Our target was an HTH cro/C1-type domain-containing protein, a member of a helix-turn-helix family known for binding DNA. The site was a largely helical surface near its N-terminus, where charged side chains flanked a small hydrophobic patch and a short loop.

Target sequence: MKNRVKEFRIEYGITQQELADKVSVSSRTIISLEKQKYNPSVLLAYKIASVFNLSIEETFIFDEDDK

We began with this antibody Fv: VH: QVQLVQSGAEVKKPGSSVKVSCKASGGSADVNNIGWVRQAPGQGLEWVGSVGGPYGFANYARKFQGRVTITADKSSNIAYMELTSLRFEDTAVYYCARLSSLGPRQRGRYGYQWMDVWGQGTTVTVSS VL: QSALTQPPSASGSPGQSVTISCTGTYNDDDDDIIFSWYQQHAGKVPKLMIFEDNKRASGVPDRFSGSKSGNTASLTVSGLQAEDEADYYCSSFDDSTLHYVFGGGTKLTVL

The predicted pose of the binder on its target:
Amino acid sequence: MKNRVKEFRIEYGITQQELADKVSVSSRTIISLEKQKYNPSVLLAYKIASVFNLSIEETFIFDEDDK
Amino acid sequence: QVQLVQSGAEVKKPGSSVKVSCKASGGSADVNNIGWVRQAPGQGLEWVGSVGGPYGFANYARKFQGRVTITADKSSNIAYMELTSLRFEDTAVYYCARLSSLGPRQRGRYGYQWMDVWGQGTTVTVSS
Amino acid sequence: QSALTQPPSASGSPGQSVTISCTGTYNDDDDDIIFSWYQQHAGKVPKLMIFEDNKRASGVPDRFSGSKSGNTASLTVSGLQAEDEADYYCSSFDDSTLHYVFGGGTKLTVL
Repeated sequence: MKNRVKEFRIEYGITQQELADKVSVSSRTIISLEKQKYNPSVLLAYKIASVFNLSIEETFIFDEDDK
Repeated sequence: QVQLVQSGAEVKKPGSSVKVSCKASGGSADVNNIGWVRQAPGQGLEWVGSVGGPYGFANYARKFQGRVTITADKSSNIAYMELTSLRFEDTAVYYCARLSSLGPRQRGRYGYQWMDVWGQGTTVTVSS
Repeated sequence: QSALTQPPSASGSPGQSVTISCTGTYNDDDDDIIFSWYQQHAGKVPKLMIFEDNKRASGVPDRFSGSKSGNTASLTVSGLQAEDEADYYCSSFDDSTLHYVFGGGTKLTVL
């Protein structure tokens, strides 16, 4: 599962640490997620998308390999 | 056609504060993304901090953390930089600059920003 | 983050080419450093010359070119003219912290 978290975080204007704080995870979790090396739980994905006022599907990209 | 016009020169005493304004005008100018850069006499360029994004969040160089506040007033289209507890070493020309960014890139790279429009500079002199 | 290292000076004769280097460090997140270059004549405001490593800003002559190899950016000024005498600064943006950094600057002298 790929994601657009880095894009939206930068457009929103916050650091990786600030996003991590907002969704109650470590900054290393955000770093790994932005490197496409971490699949978040549904709850974490929802929390992150909610920071940007976006849906999960706007923030996280699903393809045939994820089905 | 975007222009950044800064407030005039200031002479300040040590321990006081200065607030420099930067007005954006022309075309589609706005203050959503403004960086502040200073240059001490005979020295190079030094990033002080920036305001960015639709909510006006600011980021500061570690050296200035706790002494600088950068804000943007979208209704007047003016950005501000306030530096407190002034020291002699704060004597410099202070520039505002518009931060330009790419939108989403085809290569998956985002949000790289550079300073494409510069204000004329505001000289701040800290002396007794 | 890390500093950007530039030579303090460079020089060339009219018509020659000069290359100014800028070397940064990066963290282990595999992201490339993206460089920009600024020109500043004595007593003047800085002017953006190169962005996104190798793209010229509007109005910049094509004798100014940028390139990058690894963490080292290069600004090449070909066909040197007297008006090219200025200070040149590289800069980068850290997208993790949203911080900017400038190199120490290079004074280009046209002999």

All structures and effects on binding here were a model's predictions, plausible guesses rather than measurements. Numbering runs sequentially along each chain.

At the start, heavy-chain Pro54, Tyr55 and Phe57 in CDR-H2 gathered around target Tyr12, while light-chain Asp95, Ser96 and Leu98 in CDR-L3 met the target between Lys6 and Gln16. Each variant was compared with the best design so far, the parent sequence.

## Variant 1: both CDR3 loops

Heavy-chain Y110F with light-chain D95S/S96F was predicted to be damaging and was dropped. In the parent, Tyr110 lay against target Glu7, Asp95 formed a salt bridge with target Lys6, and Ser96 hydrogen-bonded to target Gln16. The variant could not be placed reliably, so the cause remained open.

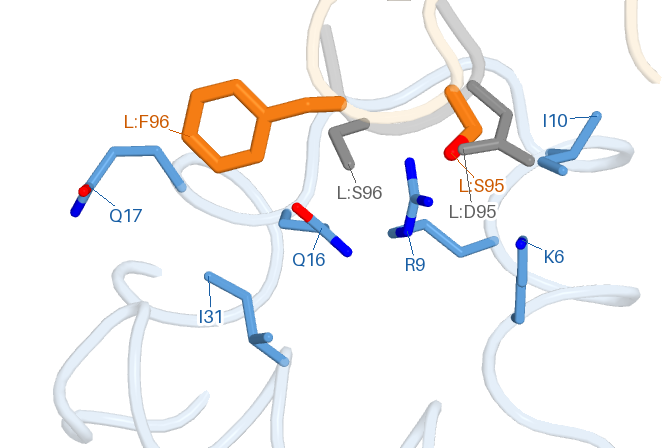
Light-chain D95S/S96F near target Lys6, Arg9 and Gln16, with old side chains gray, new ones orange and target residues blue. Only one of the repeated predictions is pictured each time, with dashes for its possible hydrogen bonds; the text goes by what most predictions agree on, which may be fewer bonds.

## Variant 2: two heavy-chain loops

Heavy-chain F57Y/P104I/G111V gave a predicted loss and was set aside. Phe57 had rested on target Tyr12 and Ile14, Gly111 had grazed target Ile10, and Pro104 had no regular partner. Replacing a proline and a glycine may have reshaped CDR-H3, but no dependable structure emerged to check this.

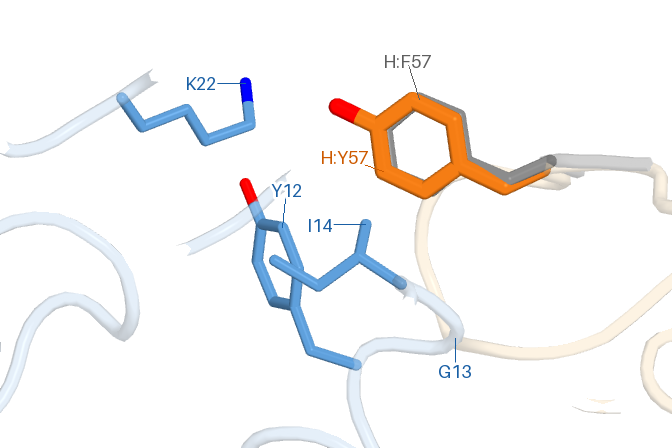
Heavy-chain F57Y beside target Tyr12, Ile14 and Lys22.

## Variant 3: heavy-chain position 54

Heavy-chain P54F was predicted to be tolerated, with no clear benefit, so proline stayed. The position gave up packing against target Tyr12 and made a main-chain hydrogen bond with target Glu11, perhaps an even trade.

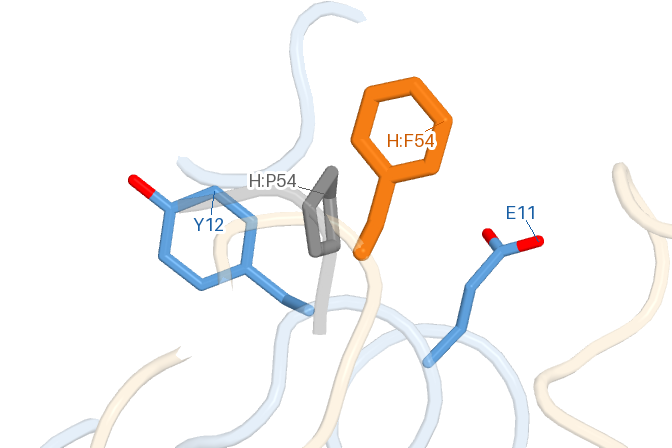
Heavy-chain P54F with target Glu11 and Tyr12.

## Variant 4: charge and size

Heavy-chain Y110R with light-chain D95E/L98W was expected to hurt and was not kept. Leu98 had fitted against target Gly13 and Ile14, where tryptophan may have been too large. However, the other substitutions altered the partners of target Glu7 and Lys6, and the new binding geometry was uncertain.

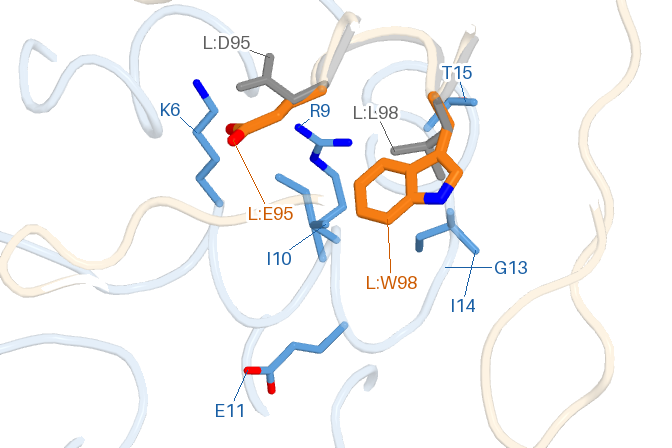
Light-chain D95E/L98W overlaid on the parent's pose, near target Lys6, Gly13 and Ile14.

## Variant 5: CDR-H2 and CDR-L3

The predicted effect of heavy-chain G52S/Y55R with light-chain S96D was negative, and the parent sequence stood. Charges replaced Tyr55, which had leaned on target Tyr12, and Ser96, the partner of target Gln16; Gly52 had only brushed target Gly13. Charge may have suited these spots poorly, though the new contacts were unresolved.

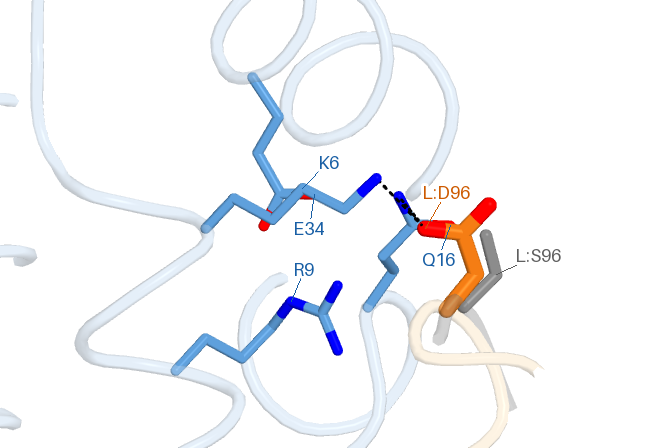
Light-chain S96D among target Lys6, Arg9, Gln16 and Glu34.

## Variant 6: light-chain position 93

Light-chain F93M was predicted to stabilize the complex and entered the parent sequence. Phenylalanine had made no lasting contact, whereas methionine reached target Ile10, probably because a flexible hydrophobic chain could adapt to it better than a rigid ring. Light-chain Asp31 also gained a salt bridge with target Lys35.

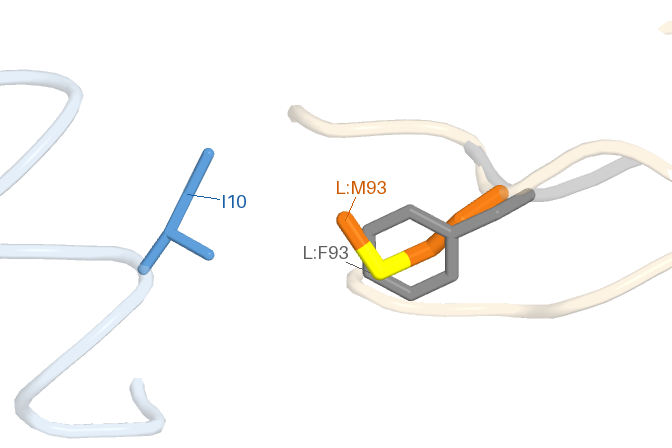
Light-chain F93M next to target Ile10.

## Variant 7: three contact positions

Heavy-chain P54R/Y55V with light-chain S96Y brought a large predicted loss and was discarded. Both heavy-chain residues had contacted target Tyr12, and Ser96 had paired its backbone with that of target Gln16. Disturbing both patches may have been too much, but there was no trustworthy model to inspect.

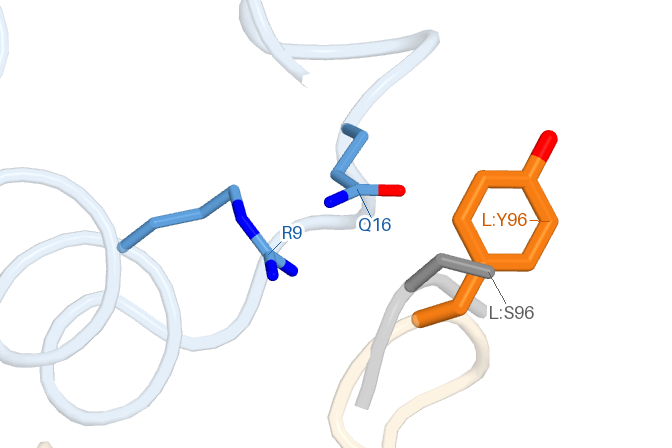
Light-chain S96Y near target Arg9 and Gln16.

## Variant 8: aromatic rings

Heavy-chain P54H with light-chain S96Y/T97H was predicted to be strongly damaging and was also dropped. Thr97 had only skimmed target Thr15, and the new arrangement was again unclear. Like the previous variant, this one removed Pro54 from target Tyr12 and put tyrosine at the position facing target Gln16, making both changes suspects.

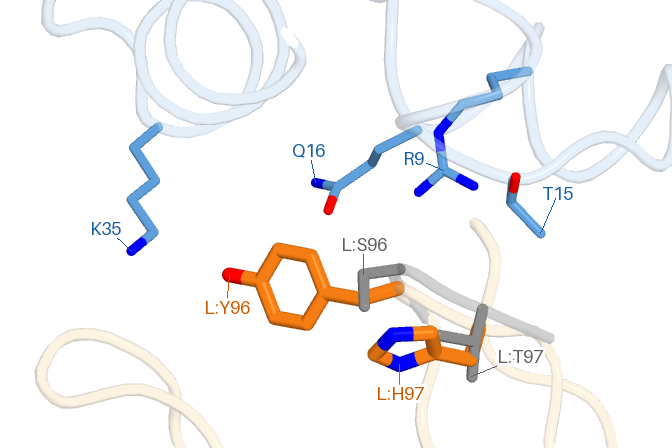
Light-chain S96Y/T97H with target Arg9, Thr15, Gln16 and Lys35.

## Variant 9: CDR-H3 and light-chain position 96

Heavy-chain S101L/R109G with light-chain S96A was predicted to be advantageous, and all three were carried forward. Neither heavy-chain position had engaged the target consistently; now Leu101 lay against target Glu11 and Gly109 just reached target Glu7. Ala96 kept the backbone hydrogen bond with target Gln16, which needed no hydroxyl. Elsewhere, heavy-chain Arg107 met target Ile61, and the bridge to target Lys35 disappeared. No single substitution could take the credit.

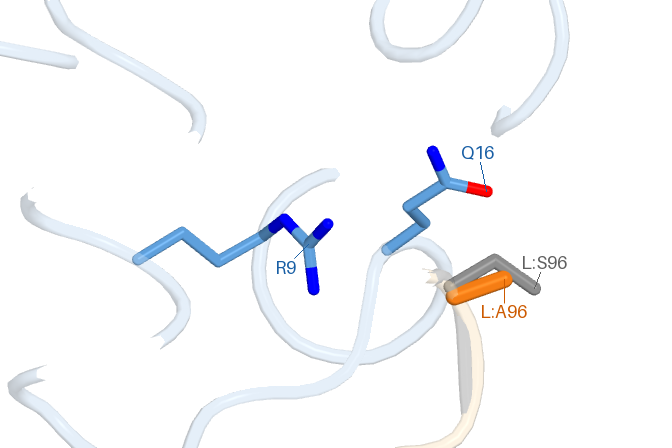
Light-chain S96A beside target Arg9 and Gln16.

## Variant 10: heavy-chain position 55

Heavy-chain Y55P was predicted to destabilize the complex, so tyrosine remained. By this stage Tyr55 nestled among target Tyr12, Ile14, Lys22 and Val51 and hydrogen-bonded to the Val51 backbone. Proline held none of these contacts, presumably for lack of reach and a hydroxyl.

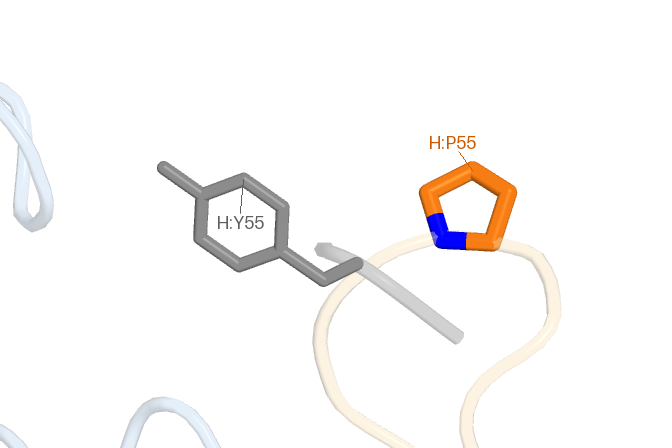
Heavy-chain Y55P, with the parent overlaid on the new pose and no target residue close enough to draw.

## Variant 11: heavy-chain positions 52 and 57

Heavy-chain G52H/F57Y produced a predicted gain and became the parent sequence. Where glycine had hardly met the target, His52 rested on target Gly13 and hydrogen-bonded to the backbone of target Ile10. Tyr57 preserved phenylalanine's contacts with target Ile14, Glu18 and Lys22 and added a hydrogen bond to that lysine. Either ring, or both, may have helped by combining packing with a polar bond.

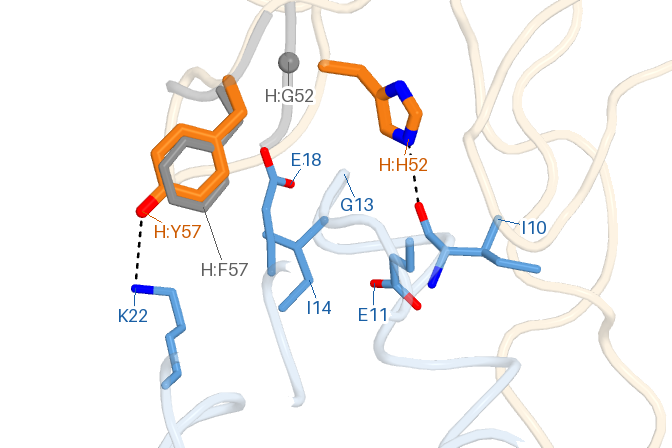
Heavy-chain G52H/F57Y against target Ile10, Gly13, Ile14, Glu18 and Lys22.

## Variant 12: heavy-chain position 113

For heavy-chain Q113R the predicted effect was neutral, and glutamine was retained. Arginine turned a glancing contact with target Glu11 into a hydrogen bond to its backbone. Heavy-chain Arg105, however, lost its packing on the same glutamate, possibly cancelling the benefit.

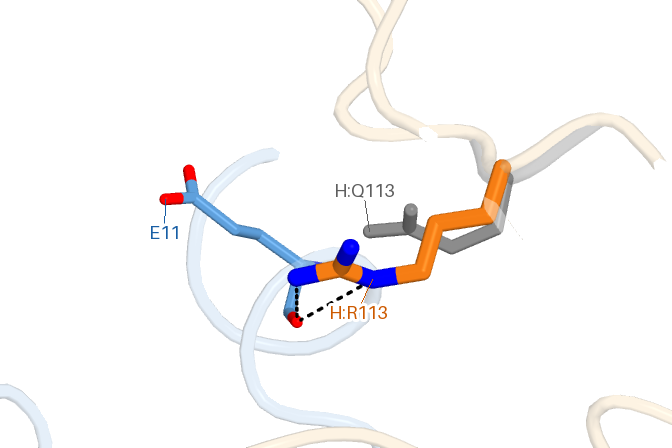
Heavy-chain Q113R near target Glu11.

## Variant 13: heavy-chain position 112

Heavy-chain Y112T was expected to hurt badly and was rejected. Tyrosine had covered target Ile10, and the shorter threonine did not. Heavy-chain His52 also lost its bond to Ile10, and heavy-chain Tyr55 slipped off target Ile14 and Lys22, suggesting that Tyr112 supported the wider interface. A new salt bridge from heavy-chain Arg105 to target Glu7 apparently could not compensate.

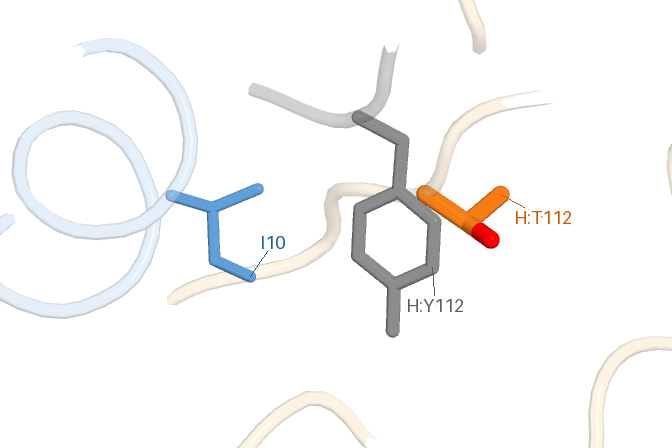
Heavy-chain Y112T beside target Ile10.

## Variant 14: three loops

Heavy-chain Y110H with light-chain N54S/D95S was expected to help, and the set was adopted. Ser95 kept aspartate's contact with target Ile10 and its backbone hydrogen bond to target Arg9. It surrendered the salt bridge with target Lys6, but light-chain Asp30 took that over, and light-chain Leu98 gained contact with target Thr15. This rearrangement may explain the result, since position 110 still only grazed the target and light-chain position 54 had no steady partner.

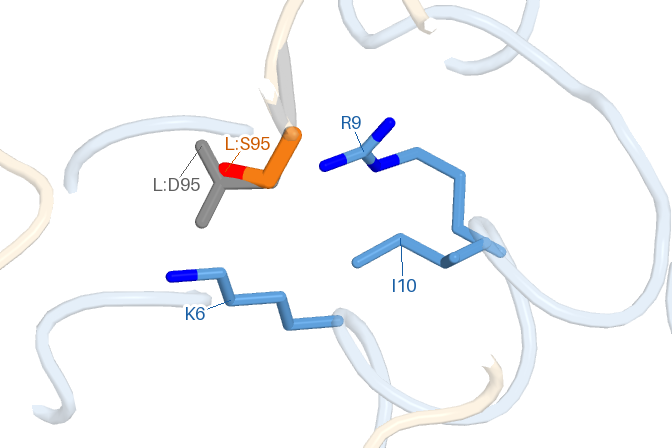
Light-chain D95S with target Lys6, Arg9 and Ile10.

## Variant 15: CDR-H3 and light-chain position 95

Heavy-chain G103I with light-chain S95D had a strongly negative predicted effect and was not kept. Asp95 regained the bridge to target Lys6 but lost contact with target Ile10. Heavy-chain His52 lost its hydrogen bond, and heavy-chain Tyr55 again left target Ile14 and Lys22. Neither residue at 103 engaged the target, though isoleucine may have distorted the loop, so the blame could not be assigned.

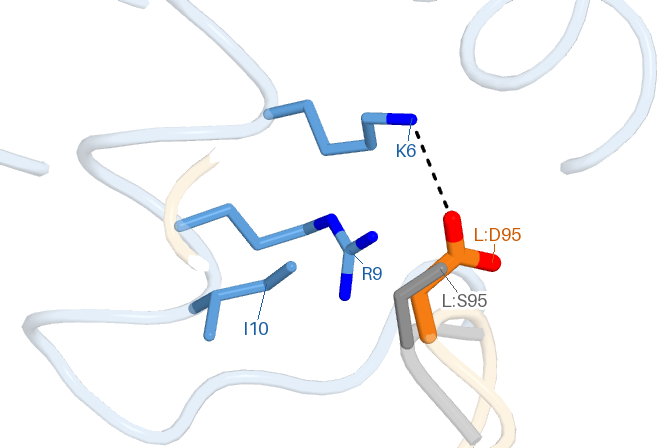
Light-chain S95D near target Lys6, Arg9 and Ile10.

## What the predictions favored

The best design was variant 14, with a confidently modelled interface and a large predicted gain over the start. It carried heavy-chain G52H/F57Y/S101L/R109G/Y110H and light-chain N54S/F93M/D95S/S96A.

Final sequence: VH: QVQLVQSGAEVKKPGSSVKVSCKASGGSADVNNIGWVRQAPGQGLEWVGSVHGPYGYANYARKFQGRVTITADKSSNIAYMELTSLRFEDTAVYYCARLSLLGPRQRGGHGYQWMDVWGQGTTVTVSS VL: QSALTQPPSASGSPGQSVTISCTGTYNDDDDDIIFSWYQQHAGKVPKLMIFEDSKRASGVPDRFSGSKSGNTASLTVSGLQAEDEADYYCSSMDSATLHYVFGGGTKLTVL

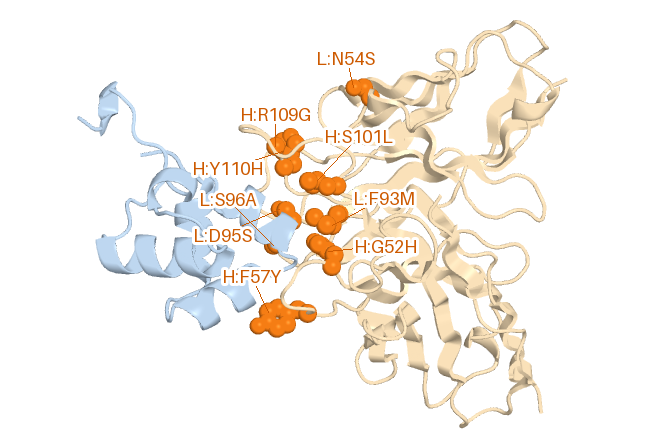
The final complex, with the target pale blue, the binder pale orange and side chains that differ from the start as orange spheres.

So what did this target want? The predictions favored hydrophobic cover for target Ile10 through Ile14, from heavy-chain Tyr112 and light-chain Leu98. In CDR-H2 they favored rings that could also hydrogen-bond: heavy-chain His52, Tyr55 and Tyr57. Methionine was preferred to phenylalanine at light-chain 93, although its direct contact did not persist in the final model.

Small residues at light-chain 95 and 96 suited the backbone bonds to target Arg9 and Gln16. Opposite charges completed the interface, with heavy-chain Arg105 on target Glu11 and light-chain Asp30 on target Lys6.

The predictions argued most directly against trading heavy-chain Tyr55 or Tyr112 for small residues. Bulk or charge at light-chain 96 also looked worth avoiding, though that evidence came only from combined substitutions.